Client: The target is nucleoside 2-deoxyribosyltransferase from Prevotellaceae: MKNKCYVSGPISGKGLNERRKAFKAAQVMLEAAGYEVVNPMENGLPSEASTNQHMKRDIQLLTECDAIFMMDKWNHSQGCYTEFMVATAIGCEIIFESNMSEIELGENKRFKTIFR

The starting minibinder is: SEEIDELLDKIIPLASRMFKLFRKFAKKKGKDDDEDEEDEFEAEDELMETPEYQELYEELKPVLRRFMENR

The predicted pose of the binder on its target:
Amino acid sequence: MKNKCYVSGPISGKGLNERRKAFKAAQVMLEAAGYEVVNPMENGLPSEASTNQHMKRDIQLLTECDAIFMMDKWNHSQGCYTEFMVATAIGCEIIFESNMSEIELGENKRFKTIFR
Amino acid sequence: SEEIDELLDKIIPLASRMFKLFRKFAKKKGKDDDEDEEDEFEAEDELMETPEYQELYEELKPVLRRFMENR
């Protein structure tokens, strides 16, 4: 089995329920496109875990993925930017929400892989 | 593993510093949250040519390489 896709998007703000719905919508769409999805909002670290512990767990899950889905406004989030840097380093396919009509082509312009 | 954990402790702060430079550079270009994200991607491309960002990038590269080797 392949085509594991990690969902990366901003979580902070007063719209937490809206954020959960947005991540779930992305997950449903990616599953319909044939991806096995890793949704970090549904990964079960205790609420007591520090932000750093959450970030480390999320990065570890990301490194098991073949693709990353960058939700709109990802580049306004420190966590998403970190995930983007890791994803490029491990050679993930990078899919931007703004370019969803092109997901079947697998092409994402504008960024270079750090280790190429 | 413990080695992976140690590498993550190095990656996260470096990426955070690079993000802060990105946001500062994006603000300097006059982009708002409601602006076209495509323009922010262009700002990131230009940022990668600045010396301060390149220094962080050169510091990050060997850590990421070791991370990839041990993942």
């Amino acid at each position: 089995m392949k085509n594991k896709c990690y969902v990366s998007g901003p979580i902070s703000g007063k719209g937490l329920n809206e954020r959960r719905k947005a991540f779930k919508a992305a997950q449903v769409m990616l599953e319909a496109a044939g991806y096995e999805v890793v949704n970090p909002m549904e990964n079960g670290l205790p609420s007591e875990a520090s932000t750093n512990q959450h970030m480390k767990r999320d990065i570890q899950l990301l490194t098991e993925c073949d693709a990353i889905f960058m939700m709109d406004k990802w580049n306004h989030s420190q966590g998403c930017y970190t995930e983007f840097m890791v994803a490029t380093a491990i050679g993930c396919e990078i899919i931007f929400e703004s370019n969803m009509s092109e997901i079947e082509l697998g092409e994402n312009k504008r960024f270079k892989t750090i280790f190429r | 593993s413990e080695e992976i954990d140690e590498l993550l402790d190095k990656i996260i702060p470096l990426a955070s510093r690079m993000f802060k430079l990105f946001r500062k550079f994006a603000k300097k270009k006059g982009k708002d949250d409601d602006e076209d994200e495509e323009d922010e991607f262009e700002a990131e491309d230009e940022l990668m040519e600045t010396p301060e960002y390149q220094e962080l990038y050169e510091e990050l590269k060997p850590v990421l390489r070791r991370f990839m080797e041990n993942r």

Consultant: All structures and effects of sequence changes discussed here come from computer predictions, not measurements.

Client: The first round is D5P. Asp5, early in the binder's first helix, forms a salt bridge with the target's Lys56. Is the edit favourable or unfavourable for binding?

Consultant: Unfavourable, as predicted against the starting design, which remains our reference. Proline only grazes Lys56, and losing the charge pair is the likely cost.

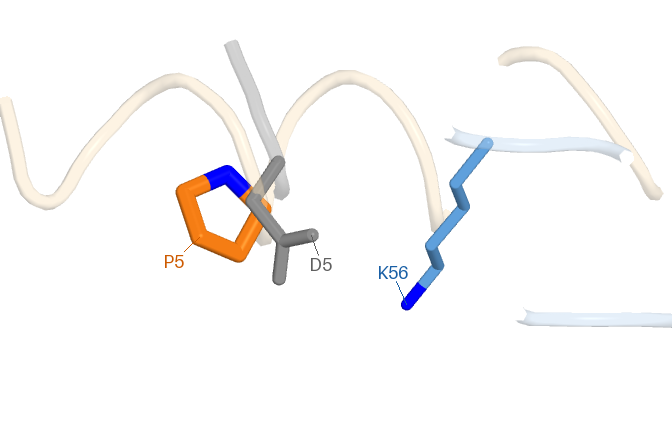
D5P beside the target's Lys56, with the old side chain gray, the new one orange and target residues blue. In every panel, a dashed line is a polar contact in that particular model; the text counts only contacts that most of the models share.

Client: Is binding impaired by S16A? Ser16, in the same helix, hydrogen-bonds to the target's Gln78.

Consultant: No, predicted binding is about the same, and the reference keeps serine. Alanine still rests against Gln78, so the hydrogen bond seems to add little.

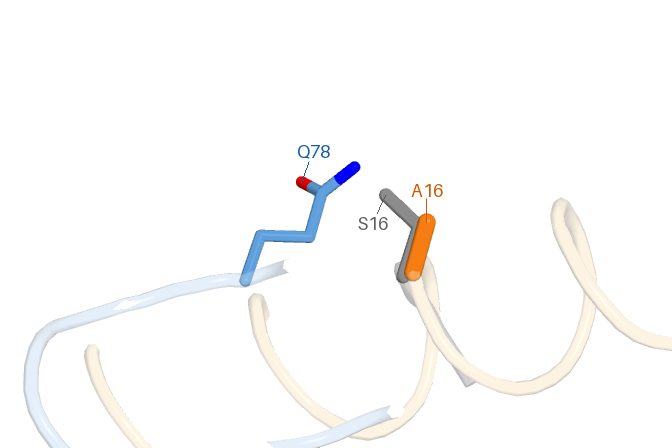
S16A with the target's Gln78.

Client: Does A15R help or hurt? The binder's Ala15 lies against the target's Thr82.

Consultant: It hurts predicted binding badly. No reliable bound arrangement emerges, so there are no new contacts to read. A long, charged side chain probably cannot fit where a methyl group sat.

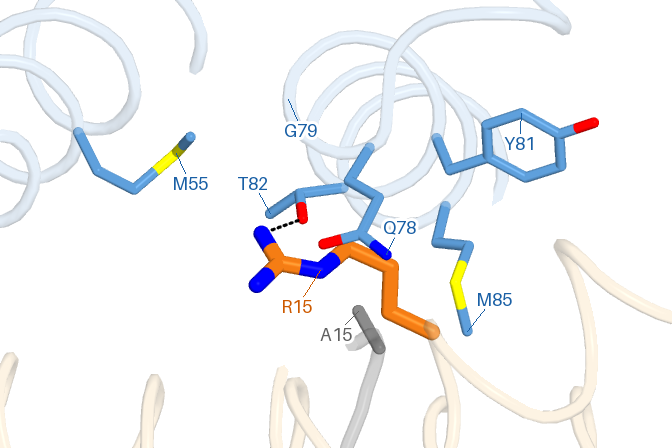
A15R among the target's Met55, Gln78, Tyr81, Thr82 and Met85.

Client: D5F replaces the aspartate paired with the target's Lys56. How would you rate it?

Consultant: Strongly unfavourable in the prediction, with the binder's placement left uncertain. Like proline, phenylalanine cannot supply the salt bridge, and its bulk may add a further penalty.

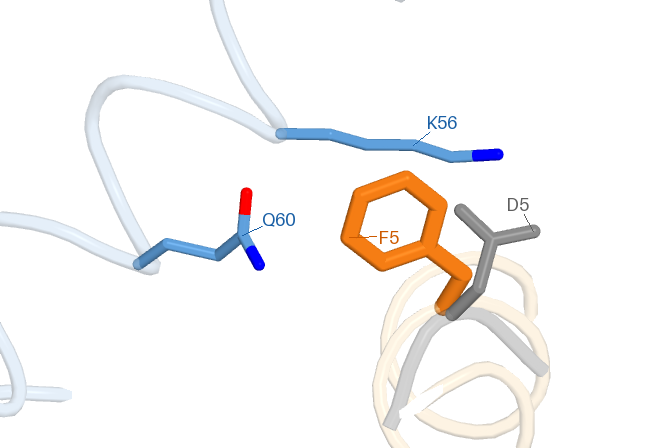
D5F near the target's Lys56 and Gln60.

Client: In the binder's second helix, Glu40 hydrogen-bonds to the target's Asn75 and His76. Does E40I impair binding?

Consultant: Not at all; predicted binding is enhanced, and this becomes the reference. Isoleucine settles against the target's Trp74 and Asn75. Other binder residues take up the polar work: Arg23 and the Asp32 backbone bond to His76, and Glu35 to Asn75. The gain plausibly comes from a well-fitting nonpolar contact with tryptophan while those polar groups stay satisfied.

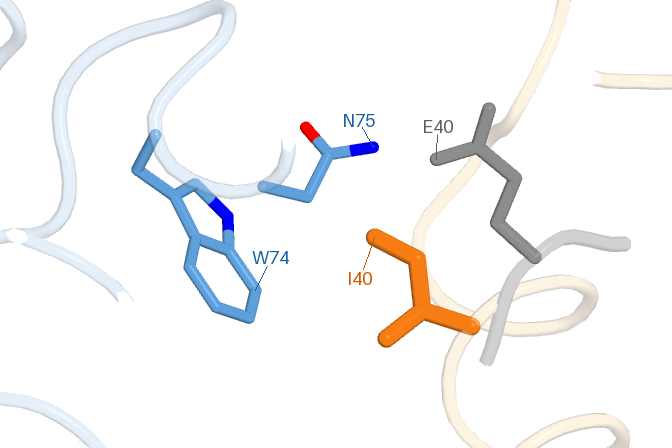
E40I with the target's Trp74 and Asn75, the old binder overlaid on the new pose.

Client: What about A15P, at the alanine facing the target's Thr82: help or harm?

Consultant: Considerable harm is predicted. Proline touches the target's Gln78 and Thr82, but the binder shifts, and its Ile12 loses the target's Ile59. Proline lacks the backbone NH needed mid-helix, so it probably distorts this closely fitted stretch.

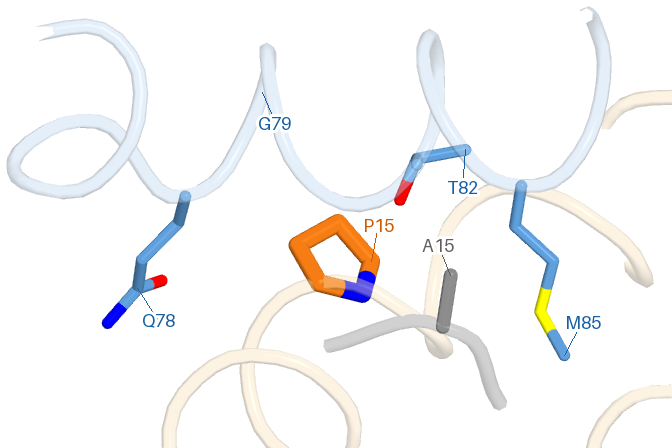
A15P among the target's Gln78, Gly79, Thr82 and Met85.

Client: Leu8, in the binder's first helix, nestles against the target's Lys56, Ile59 and Gln60. Is L8D favourable or unfavourable?

Consultant: Very unfavourable, by the prediction, and no trustworthy pose is found. Despite the nearby lysine, this site appears to need a hydrocarbon side chain covering Ile59 and the nonpolar stems of its neighbours.

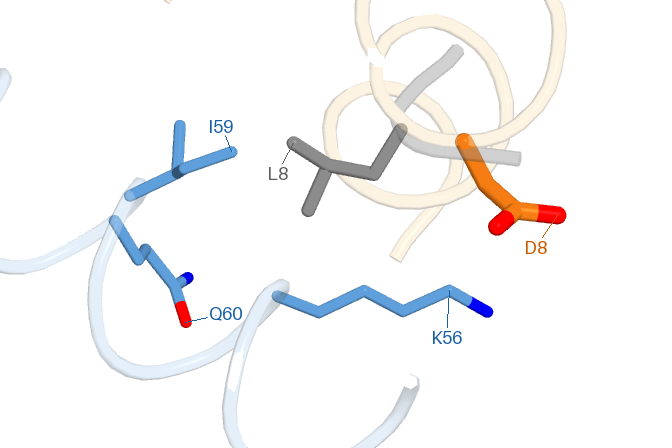
L8D with the target's Lys56, Ile59 and Gln60.

Client: Leu64, in the binder's third helix, contacts the target's Phe115. Does binding suffer with L64T?

Consultant: Yes, it is predicted to suffer greatly. Threonine touches the target's Ala89 instead, and the binder's Asp32 and Glu44 lose hydrogen bonds to the target's His76 and Tyr81. A shorter, more polar residue that suits helices less well may fill this nonpolar patch poorly and unsettle distant contacts.

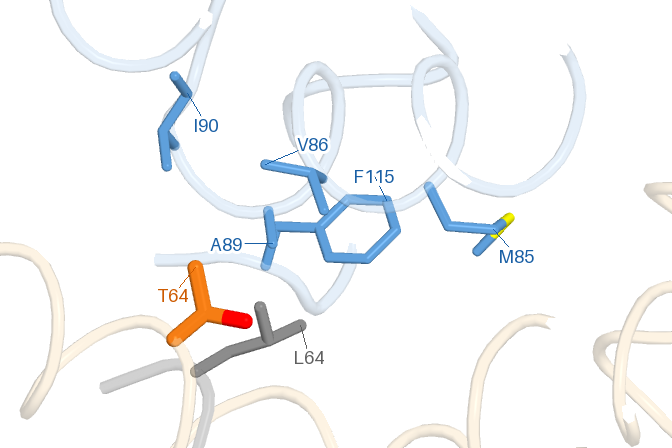
L64T near the target's Met85, Val86, Ala89, Ile90 and Phe115.

Client: The binder's Arg23 hydrogen-bonds to the target's Asn75 backbone and to His76, which it also leans on. Does R23Q help or hurt?

Consultant: It hurts predicted binding a great deal. Glutamine only brushes His76, and the bond from the binder's Asp32 backbone to that histidine disappears too. Arginine's reach and its ability to donate several hydrogen bonds probably organise this corner.

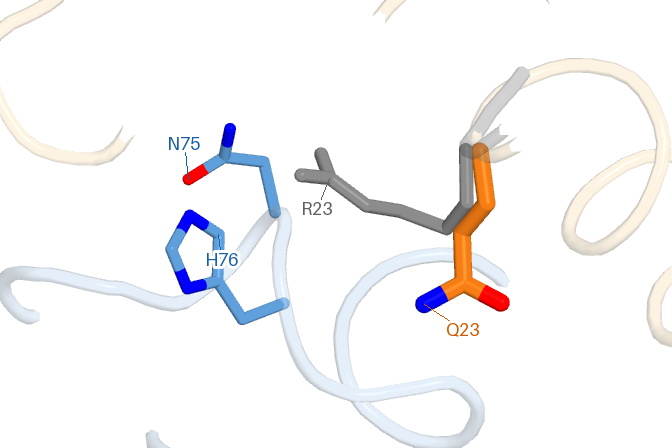
R23Q with the target's Asn75 and His76.

Client: I40V trims the isoleucine lying against the target's Trp74 and Asn75. What is your verdict?

Consultant: Unfavourable for predicted binding, so isoleucine stays. Valine has the same partners, so the contacts alone don't explain it. Being one carbon smaller, it may fill the space less completely.

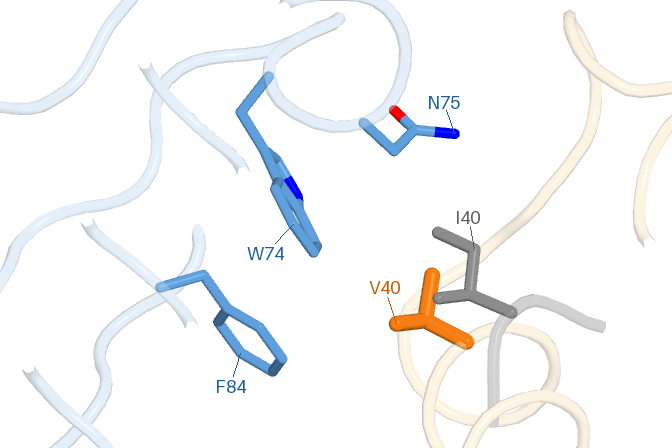
I40V with the target's Trp74, Asn75 and Phe84.

Client: This round combines E37L, F41M, E42D and R71Q. In the binder's second helix, Glu37 touches the target's Phe96 and hydrogen-bonds to Ser98, Phe41 meets the target's Phe84 and Phe96, and Glu42 has no consistent partner. Arg71, at the binder's tip, rests on the target's Thr63. Is binding impaired?

Consultant: No, it is predicted to improve, and the reference adopts all four edits. Leu37 lies against the target's Phe96 and Asn99, and Met41 against its Trp74 and Phe84. Asp42 still has no regular partner, while Gln71 hydrogen-bonds to Thr63. Leucine and flexible methionine may suit this aromatic surface better, but no single edit can be credited.

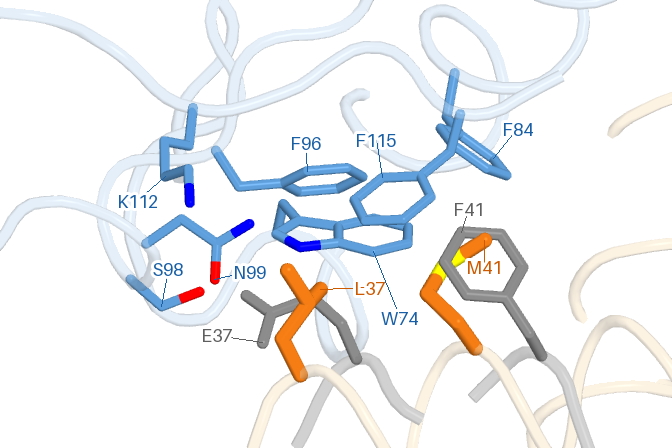
F41M and E37L near the target's Trp74, Phe84, Phe96, Ser98 and Asn99.

Client: Does I40L help or hurt? Ile40 still contacts the target's Trp74 and Asn75.

Consultant: The prediction says it hurts. Leucine keeps Asn75 but loses Trp74. Together with valine's result, this suggests the site wants both isoleucine's size and its branching close to the backbone.

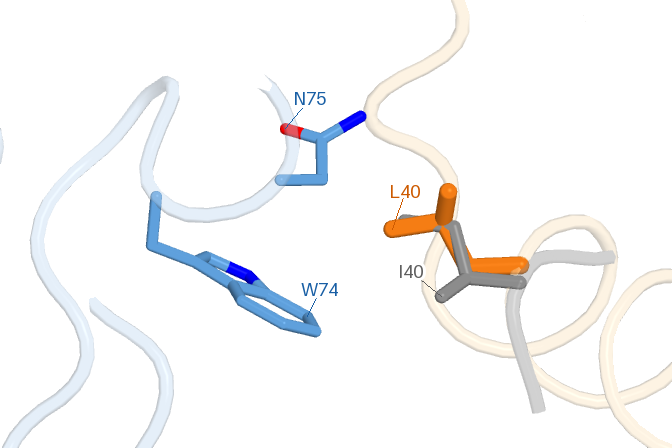
I40L with the target's Trp74 and Asn75.

Client: Phe19, in the binder's first helix, sits among the target's His76, Ser77, Gln78 and Tyr81. Is F19I favourable or unfavourable?

Consultant: Markedly unfavourable as modelled, with no dependable bound structure. Isoleucine is nonpolar too, but probably cannot replace a broad, flat ring against these residues.

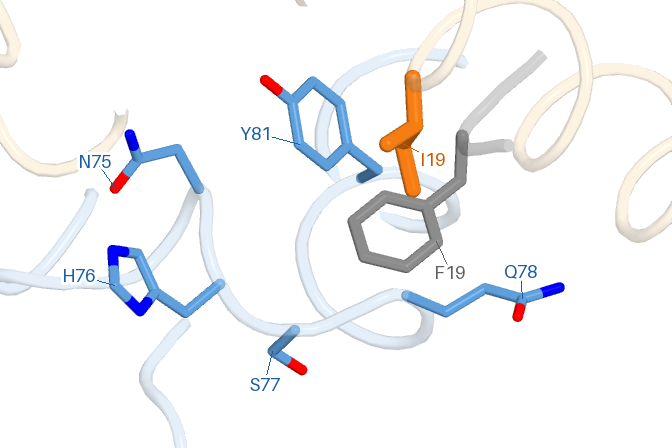
F19I among the target's Asn75, His76, Ser77, Gln78 and Tyr81.

Client: L8Q changes the leucine on the target's Lys56, Ile59 and Gln60. Does it weaken binding?

Consultant: Yes, severely, according to the prediction. The binder adopts a different pose, with Gln8 against the target's Thr88. Since neutral glutamine fares badly as well as aspartate, the common problem seems to be losing leucine's nonpolar surface.

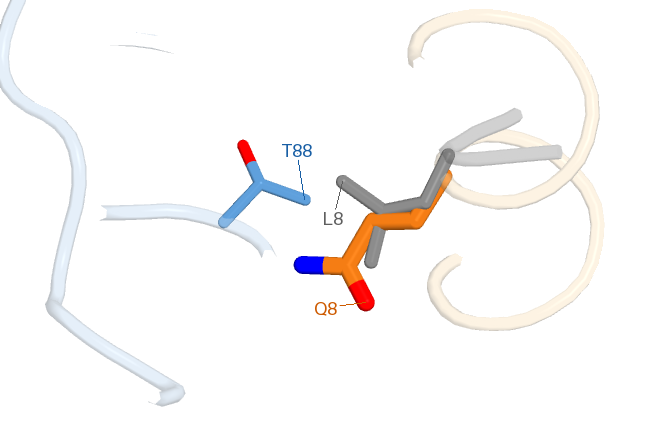
L8Q with the target's Thr88, the old binder overlaid on the new pose.

Client: Phe67, in the binder's third helix, lies on the target's Gln60 and Thr63. Does F67L help or hurt?

Consultant: It helps predicted binding and joins the reference. Leucine makes only glancing contact with the target's Ile59 and Thr63, so the contacts don't account for the gain. Perhaps less bulk lets the surrounding helices seat more comfortably.

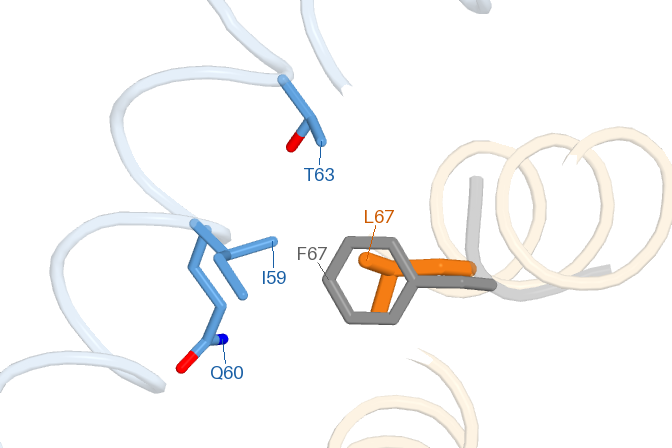
F67L near the target's Ile59, Gln60 and Thr63.

Client: And F19H, at the phenylalanine among the target's His76, Ser77, Gln78 and Tyr81: favourable or unfavourable?

Consultant: Unfavourable in the prediction, though less drastic than isoleucine. Histidine keeps Ser77, Gln78 and Tyr81, loses His76, and bonds to the target's Asn75 backbone, while the binder's Arg23 loses its own bond there. A flat ring seems to preserve much of the fit, but this smaller, polar one may compete with arginine.

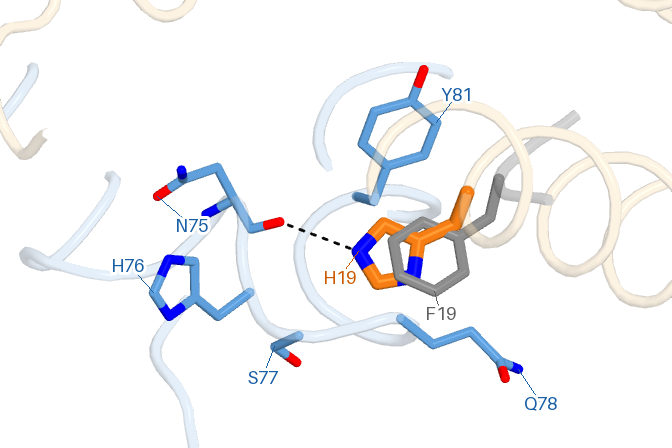
F19H among the target's Asn75, His76, Ser77, Gln78 and Tyr81.

Client: Which design is best overall?

Consultant: The one carrying E37L, E40I, F41M, E42D, F67L and R71Q. It is predicted to bind far better than the start, with a confidently modelled interface. Its sequence is: SEEIDELLDKIIPLASRMFKLFRKFAKKKGKDDDEDLEDIMDAEDELMETPEYQELYEELKPVLRRLMENQ

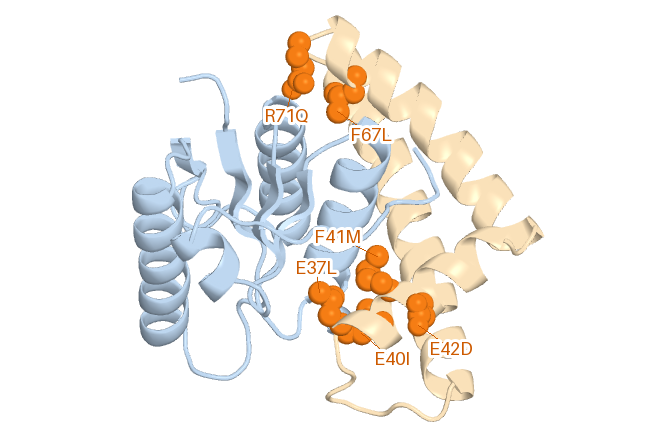
The final complex, with the target pale blue, the binder pale orange and side chains that differ from the start as orange spheres.

Client: So what does this target want from a binder?

Consultant: On the binder's first helix, the predictions favour Asp5 paired with the target's Lys56, nonpolar Leu8 over its Ile59, and small Ala15 against its Thr82. They also favour the aromatic Phe19 beside the target's Tyr81, and long Arg23 bonding to its Asn75 and His76. Binder position 16 tolerates serine or alanine.

On the second helix, they favour isoleucine at 40 against the target's Trp74, over glutamate, valine or leucine. The binder's Leu37 and Met41 cover neighbouring aromatic residues, though their support comes only from a combined change. On the third helix, leucine is preferred at 64, finally lying against the target's Val86 and Ile90, and it beats phenylalanine at 67.

The predictions argue against proline at binder positions 5 and 15, a long charged residue at 15, and polar replacements at 8 and 64. They also discourage giving up the negative charge at 5, the phenyl ring at 19 or the arginine at 23.